Designing an antibody against a Gfo/Idh/MocA family oxidoreductase

The target is a bacterial Gfo/Idh/MocA family oxidoreductase, possibly one domain of it: MKKLRIGLVGAGRMGAFHAETIEKRLSGAELYAVADPVSGAAEKLIHTLGSSAKAYDNPLDMFKDSGVDGVVIASPARTHAENIIRAAQNGKAVFCEKPMAVTIEEADRVIQTVNEYNVPLQVGFNLL

The starting antibody Fv, with heavy (H:) and light (L:) chains each numbered sequentially and target residues left unprefixed, is: VH: EVQLQQSGPELVKPGASVKMSCKASGYIFALYETHWVKQKPGQGLEWIGYIFLLFDEIKYNEKFKGKATLTSDKSSSTAYMELSSLASEDSAVYYCARLAFYGYFDYWGQGTLVTVSA VL: NIMMTQSPSSLAVSAGEKVTMSCKSSQSVYDSDFGIDYLAWYQQKPGQSPKLLIYWASDRASGVPDRFTGSGSGTDFTLTISSVQAEDLAVYYCHQYGDPYTFGGGTKLEIK

Predicted complex (target, then binder):
């Protein structure tokens, strides 16, 4: 059976929780990639988890990876709208922690983009 | 199943030191902060500090700097706390607790009773 | 450090009664970036370690009965038990985790 291959944005405390959930607690998903702009952060999370995931510095490169089916966005709120938009433009299903965006203008752009590219978007606090 | 198993009770003399343990199971120890909390008999809870291997962090409540020393052993998934220069006010139950994402304590050890008596 | 004040320090009620208890912080624990309050409630039964009841001010932890309700935001928080059961005999602590960790002094609940 094919597991959903998940790219994770953010290797901080919140990202570490999601990475463990995806890798250890979700039977239909696997952690395929982790992206974090802090040098070495994605690699350290992947190594600590014992995962075979790929490491990226730039989330945009991860969104272009055809091996990624969906993304989990666990980065700071100010980055949510741009990450959702870019993931949607690459055909990726998105789970994003609250909030979806920090301004009404960003929220409108997010909604327009996910509708245009016909991708699922879920906003919440956790995957469980 | 997530568990935090703490070492047994300690009866010690004033001026001595004691080192207690908190063994984690059912999760990846290095991915979580392990916190320590003091509770004197019949009293409330007081935060001591934490250790977090993923980010190589150790942090102390200022009140406990010099009193408590936090260490860990990744290979055994065990956190340690050493209390030095013990006095009667150090008699308490000491808990370890795992920090959940977003900062609350979702699992607690059973506590280690330390009794300081002359 | 953020100070946490709980009231009352103790109360006694009959089984089936509604109780409320208060927790106030000296500074807001609300995080506008995430839209959550860094406030938790713990239950400590006699001879036991604390157990998480409520996180983010109002979310029940897994396995916690519906009779436990957390409410409030910013600096003022309430734990409500809608119909007290005998097994609810405990001390209840609030805990802020927005600016390293502090606990309230506790509210002791006794069943008459």
């Amino acid at each position: 059976m094919k597991k959903l291959r998940i790219g994770l944005v953010g290797a901080g405390r919140m990202g570490a929780f999601h990475a463990e959930t995806i890798e250890k607690r979700l039977s239909g998903a696997e952690l395929y990639a982790v992206a974090d702009p802090v040098s070495g952060a994605a690699e350290k999370l992947i190594h600590t988890l014992g995962s075979s995931a790929k490491a990226y510095d730039n989330p945009l490169d991860m969104f272009k990876d055809s091996g990624v089916d969906g993304v989990v966005i666990a980065s700071p709120a100010r980055t949510h709208a741009e990450n959702i938009i870019r993931a949607a433009q690459n055909g990726k299903a998105v789970f994003c922690e609250k909030p979806m965006a920090v301004t009404i203008e960003e929220a409108d752009r997010v909604i327009q983009t996910v509708n245009e590219y016909n991708v699922p978007l879920q906003v919440g606090f956790n995957l469980l | 199943e997530v568990q935090l198993q703490q070492s047994g009770p300690e009866l010690v003399k004033p001026g001595a030191s004691v080192k207690m343990s908190c063994k984690a199971s059912g999760y990846i120890f290095a991915l979580y902060e392990t916190h320590w909390v003091k509770q004197k008999p019949g009293q409330g809870l007081e935060w001591i500090g934490y250790i977090f291997l993923l980010f190589d962090e150790i942090k102390y409540n200022e009140k406990f700097k010099g009193k408590a020393t936090l260490t860990s052993d990744k290979s055994s998934s065990t956190a340690y706390m050493e209390l030095s220069s013990l006095a009667s006010e150090d008699s308490a139950v000491y808990y370890c607790a795992r920090l959940a994402f977003y900062g609350y304590f979702d699992y607690w050890g059973q506590g280690t009773l330390v009794t300081v008596s002359a | 450090n953020i100070m946490m004040t709980q009231s009352p320090s103790s109360l006694a009620v009959s089984a089936g009664e509604k109780v409320t208890m208060s927790c106030k912080s000296s500074q807001s624990v609300y995080d506008s970036d995430f839209g959550i309050d860094y406030l938790a409630w713990y239950q400590q039964k006699p001879g036991q370690s604390p157990k998480l009841l409520i996180y983010w001010a109002s979310d029940r932890a897994s396995g916690v009965p519906d009779r436990f309700t957390g409410s409030g935001s910013g600096t003022d928080f309430t734990l409500t038990i809608s119909s007290v059961q005998a097994e609810d005999l405990a001390v209840y602590y609030c805990h802020q985790y927005g600016d390293p960790y502090t606990f309230g002094g506790g509210t002791k609940l006794e069943i008459k």

All structures and binding effects here are computed predictions, not results from a laboratory.

What does H:F52→Y do in CDR-H2? The starting design has no reliably modelled pose, so the phenylalanine has no known partners. The calculation disfavors the swap. The pose stays uncertain with tyrosine, leaving no contacts to explain why.

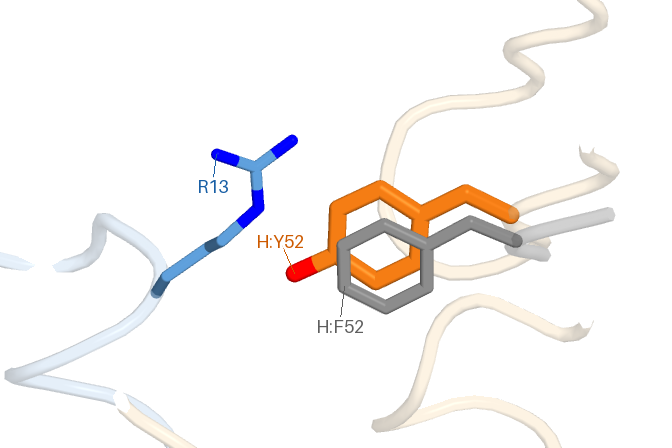
H:F52→Y is shown near target R13, with the old side chain gray, the new one orange and target residues blue. Each close-up shows one of several predicted models, with close polar atoms joined by dashes; a bond that most other predictions lack is treated as absent in the text.

How does H:F101→P fare in CDR-H3, where the phenylalanine's partners are equally unknown? This swap is favored and enters the parent sequence, the best design so far, on which each trial builds. A credible pose emerges, with proline against the target's helical residues M14 and F17. Its compact, nonpolar ring probably suits this greasy patch and may stiffen the loop.

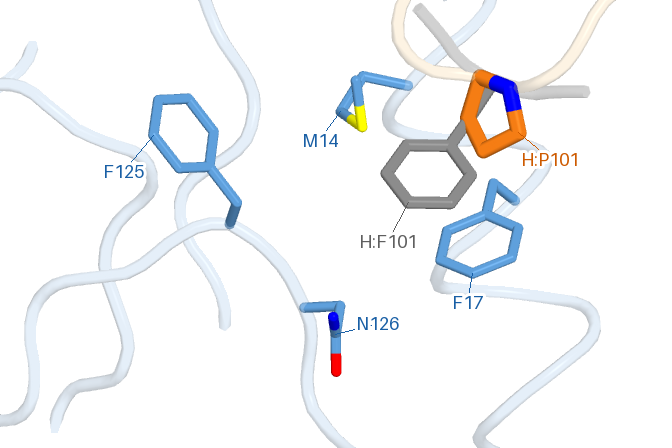
H:F101→P is shown with target M14, F17, F125 and N126.

What happens to H:F52→Y in this new setting, where the phenylalanine lies against R13? The calculation has no real preference, and the parent sequence stands. Tyrosine only grazes R13, while H:L31 picks up L49, so the small loss and gain may cancel.

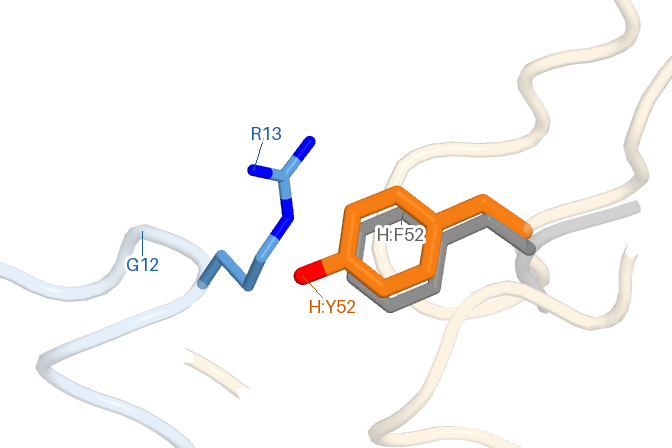
H:F52→Y is shown with target G12 and R13.

In CDR-L1, an isoleucine rests on the target's F125. What follows from L:I36→E? The calculation favors it, and the swap is kept. Glutamate forms a salt bridge with K98, in a target loop. Pairing with that positive charge appears to be worth more than the hydrophobic contact it replaces.

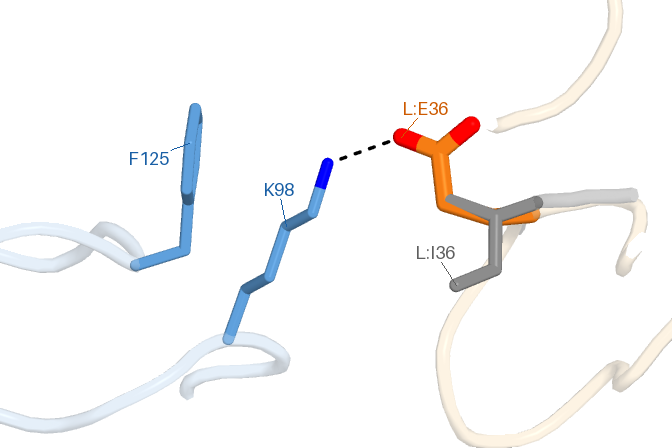
L:I36→E is shown with target K98 and F125.

Nearby, L:F34 leans on K98. Does L:F34→Y change anything? It is neither favored nor disfavored, so phenylalanine stays. Tyrosine leans on the same lysine, suggesting that the ring does the work and the hydroxyl adds little here.

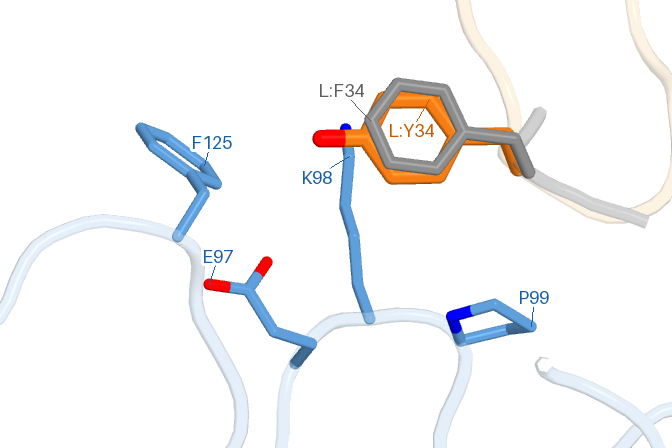
L:F34→Y is shown with target E97, K98, P99 and F125.

What about H:L54→Y + H:Y102→N? The CDR-H2 leucine nestles against helical K44, L45 and T48, with a backbone hydrogen bond to K44. The CDR-H3 tyrosine touches M14 and F125 and hydrogen-bonds to the F125 backbone. The pair is strongly disfavored and dropped. H:Y54 keeps K44 and L45, reaches A16 and bonds to the A11 backbone, but leaves T48. H:N102 merely brushes M14. H:Y50 also loses a hydrogen bond to R13, and L:F34 loses K98. Removing the ring at H:102 is a plausible cause, though the two swaps cannot be separated.

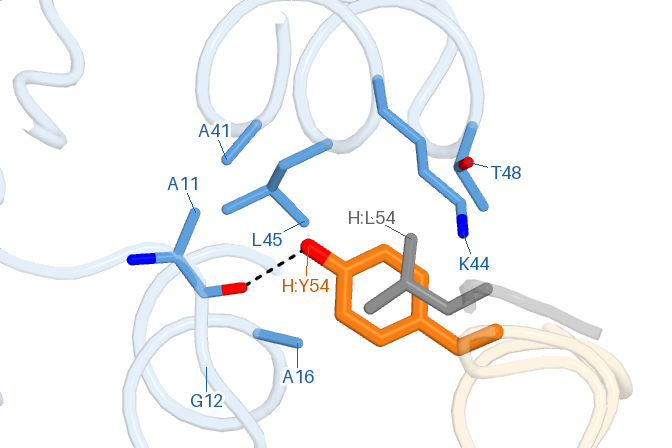
H:L54→Y is shown with target A11, A16, K44, L45 and T48.

How does the combination H:F52→Y + H:E57→D + L:F34→Y do? Beforehand, H:F52 lies against R13, H:E57 in CDR-H2 forms a salt bridge with it, and L:F34 touches K98. The calculation favors the set, and all three swaps join the parent sequence. L:Y34 now meets A77 and P99 and hydrogen-bonds to the A77 backbone. H:Y52 skims G12 and R13, and H:D57 has no steady partner. R13 loses its bond to H:Y50 but gains contact with H:L99 and a backbone hydrogen bond from H:P101. Each tyrosine swap was neutral alone in its latest test, so the benefit may come from the aspartate or from the combination.

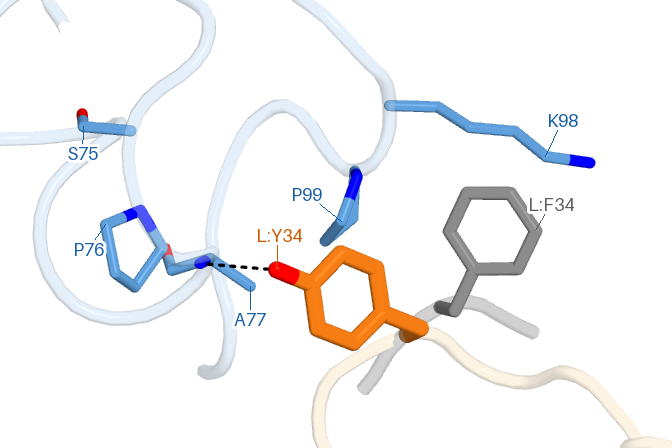
L:F34→Y is shown with target S75, P76, A77, K98 and P99.

In CDR-H1, H:L31 touches A16, E20 and T48. What is the effect of H:L31→V? Valine is disfavored, and leucine remains. Of those partners, the shorter side chain keeps only A16. Other contacts shift both ways, but leucine's length seems to be what lets it span the two target helices.

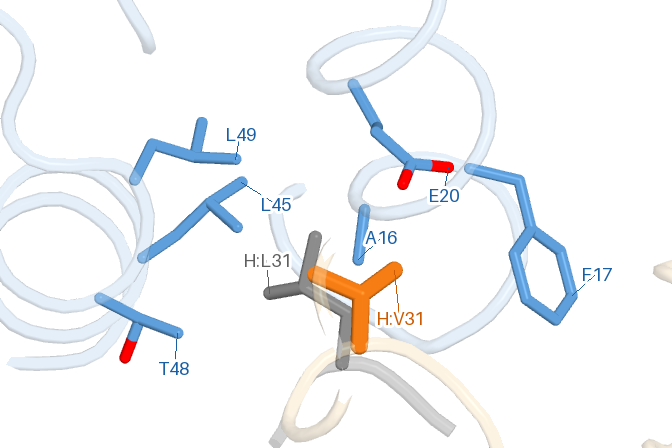
H:L31→V is shown with target A16, E20, T48 and L49.

And L:Y34→W, replacing the tyrosine that sits against A77 and P99 and bonds to the A77 backbone? The calculation disfavors this by a wide margin. Tryptophan settles against M14, S75 and E97 instead, and neighboring L:D33 loses V102. Since phenylalanine served about as well as tyrosine, the larger ring is a likelier culprit than the missing hydroxyl.

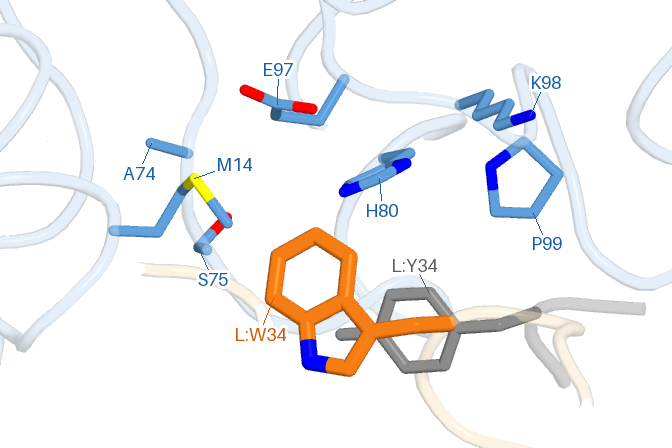
L:Y34→W is shown with target M14, S75, E97, K98 and P99.

What comes of H:Y27→F + L:D33→G? The CDR-H1 tyrosine just grazes E20, while the CDR-L1 aspartate forms a salt bridge with R78 and touches V102. Together they are disfavored, and neither is kept. H:F27 grazes E20 as before, but L:G33 only brushes P99, and L:Y34 moves from A77 and P99 to K98. The lost charge pair and a looser loop could explain it, though neither swap is tested alone.

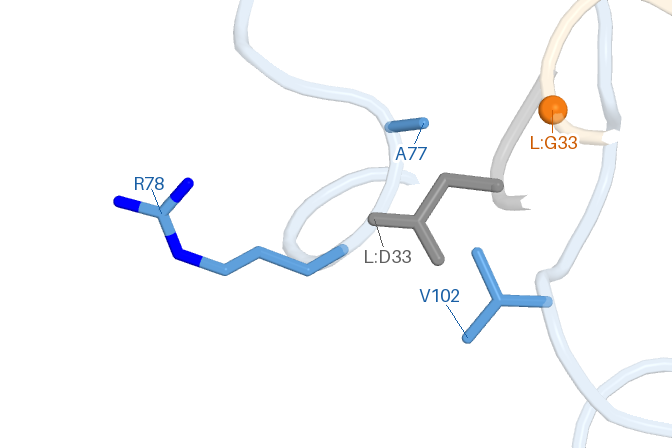
L:D33→G is shown with target A77, R78 and V102.

H:P101 sits against M14 and F17, with a backbone hydrogen bond to R13. Where does H:P101→D lead? It is heavily disfavored. The complex can no longer be modelled with confidence. Aspartate probably pays dearly for bringing a charge onto a nonpolar patch, and it gives up proline's rigidity too.

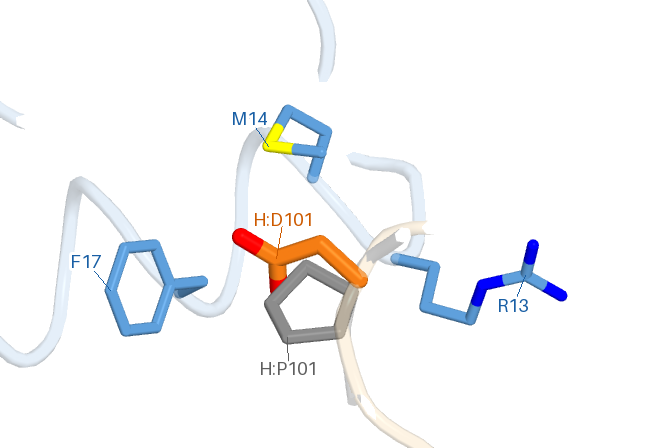
H:P101→D is laid onto the parent sequence's pose, with target R13, M14 and F17.

What does H:I28→L do in CDR-H1, where isoleucine touches E20 and K24 and makes a backbone hydrogen bond to E20? The calculation disfavors leucine, so isoleucine stays. The contacts are unchanged and do not explain the result.

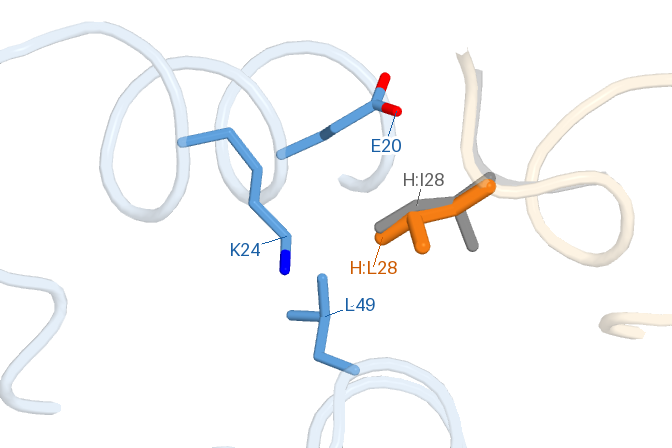
H:I28→L is shown with target E20, K24 and L49.

How about H:A100→L + L:D59→T? The CDR-H3 alanine makes only slight contact with R13, and the CDR-L2 aspartate has no steady partner. This pair is favored and carried forward. H:L100 reaches F17, while L:T59 still has no lasting contact. H:I28 gains L49, and H:E33 and H:Y52 close in on R13, although H:L99 and H:P101 lose their earlier interactions with R13 and L:D33 leaves V102. Extra hydrophobic cover for F17 is an appealing explanation, but a contribution from threonine cannot be excluded.

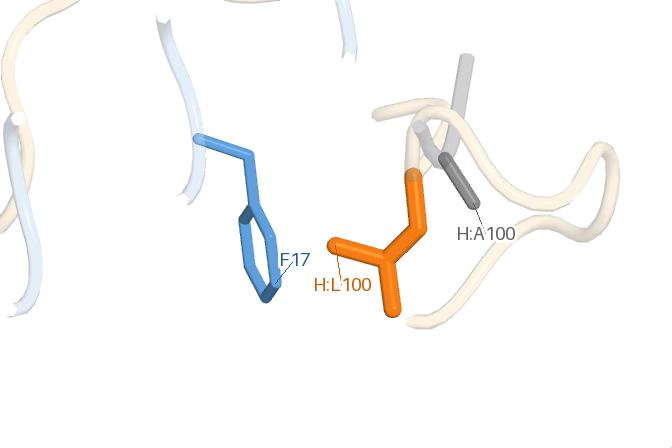
H:A100→L is shown with target F17.

H:L54 still lies against K44, L45 and T48, its backbone bonded to K44. What is the result of H:L54→D? The swap is disfavored and set aside. Aspartate keeps its hold on K44 and hydrogen-bonds to T48, but loses L45. H:D56 also loses its salt bridge with K44, and H:R98 comes close to the like-charged R25. The new hydrogen bond apparently cannot repay these costs, even with a lysine beside the added acid.

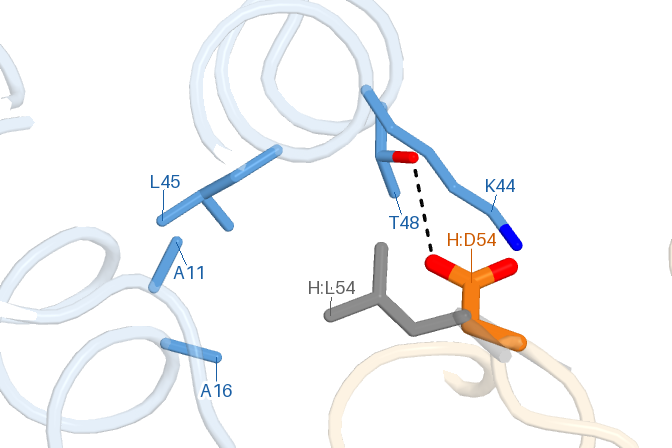
H:L54→D is shown with target A11, A16, K44, L45 and T48.

What happens with H:Y27→N + L:Y34→I? In the current parent sequence, H:Y27 brushes E20 and L:Y34 rests on K98. The calculation strongly disfavors the pair. H:N27 still brushes E20 and L:I34 touches K98 and P99, but H:Y102 loses both its contact and its hydrogen bond with E97. Either missing ring might have helped hold the loops in place, so the blame cannot be assigned.

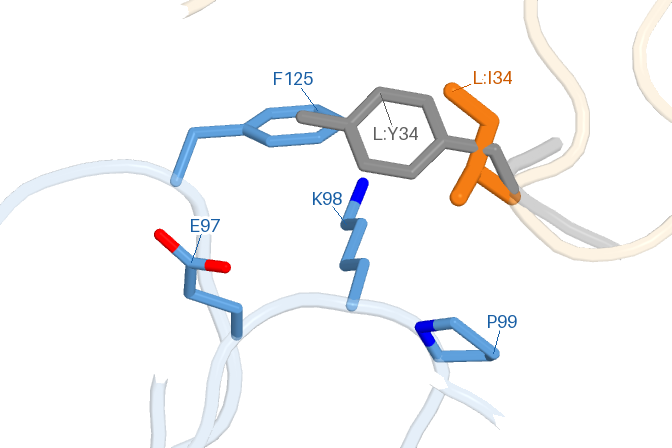
L:Y34→I is shown with target E97, K98, P99 and F125.

How does CDR-H3 respond to H:P101→W + H:Y102→F? The proline touches R13, M14 and F17, while the tyrosine touches M14, F17, E97 and F125 and hydrogen-bonds to E97. These swaps are sharply disfavored, and no dependable pose remains. Tryptophan may crowd the site, and phenylalanine lacks the hydroxyl that bonds to E97. Either could be responsible.

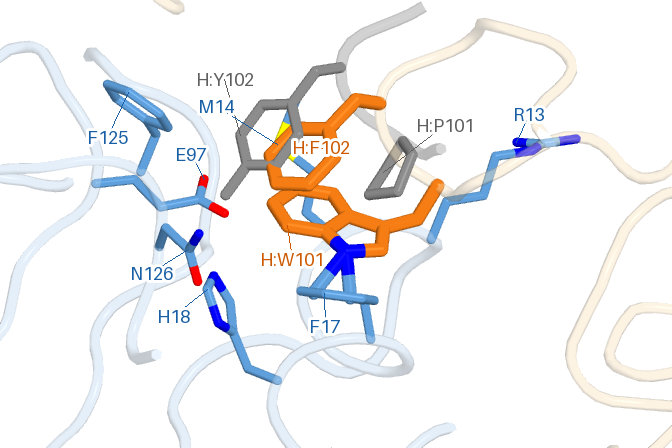
H:P101→W + H:Y102→F is shown with target R13, M14, F17, E97 and F125.

What of H:Y52→Q + H:P101→Y, given that H:Y52 lies against R13 and the proline against R13, M14 and F17? The calculation disfavors them strongly, and the parent sequence is unchanged. H:Q52 has no steady contact, though H:F55 now touches R13. H:Y101 keeps proline's partners and adds hydrogen bonds to E97 and the F125 backbone, but H:Y102 loses its packing against F17 and E97. The new ring may be competing with its neighbor, and the ring removed from H:52 may matter too. New hydrogen bonds do not guarantee a better design.

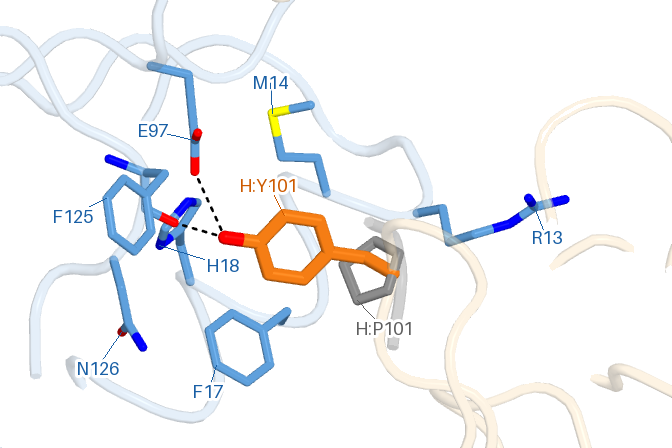
H:P101→Y is shown with target R13, M14, F17, E97 and F125.

The best design overall carries H:F52→Y + H:E57→D + H:A100→L + H:F101→P + L:F34→Y + L:I36→E + L:D59→T. The calculation favors it greatly over the start and models its interface with confidence. Its sequence is: VH: EVQLQQSGPELVKPGASVKMSCKASGYIFALYETHWVKQKPGQGLEWIGYIYLLFDDIKYNEKFKGKATLTSDKSSSTAYMELSSLASEDSAVYYCARLLPYGYFDYWGQGTLVTVSA VL: NIMMTQSPSSLAVSAGEKVTMSCKSSQSVYDSDYGEDYLAWYQQKPGQSPKLLIYWASTRASGVPDRFTGSGSGTDFTLTISSVQAEDLAVYYCHQYGDPYTFGGGTKLEIK

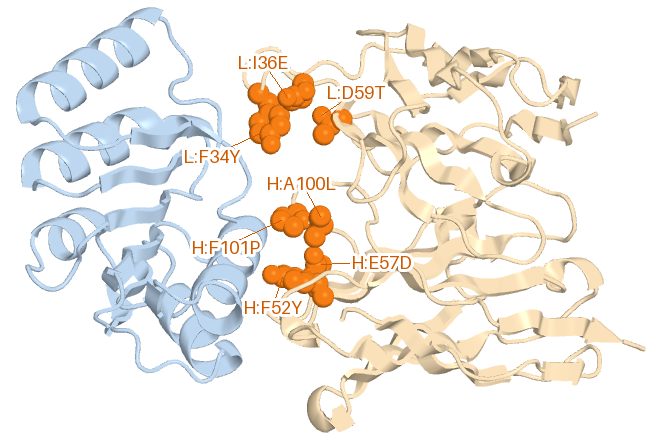
The whole final complex is shown with the target pale blue, the binder pale orange and the side chains that differ from the start as orange spheres.

The predictions favor a binder that covers the target's M14 and F17 with nonpolar side chains from CDR-H3. A compact proline at H:101 has the clearest support. It is flanked by leucine at H:100 and tyrosine at H:102, which also reaches F125 and hydrogen-bonds to E97, though both positions were changed only alongside others. Along the target helices, the preferred side chains are aliphatic and of particular shapes: isoleucine at H:28 against E20 and L49, leucine at H:31 across A16, E20 and T48, and leucine at H:54 against K44, L45 and T48.

Around this core, the predictions favor acids facing the target's positive charges, best shown by L:E36 with K98. In the final model H:D56 also pairs with K44, and H:E33 and H:D57 with R13. Aromatic rings complete the interface: H:Y32 meets F17 and E20, H:Y52 meets R13, H:F55 meets A11 and G12, and L:W56 meets F125. At L:34, beside K98, either tyrosine or phenylalanine serves.

The predictions argue against aspartate at H:54 or H:101, valine at H:31, leucine at H:28 and tryptophan at L:34. With less certainty, since these swaps came in pairs, they also discourage large rings at H:101 and giving up H:Y102 or L:D33.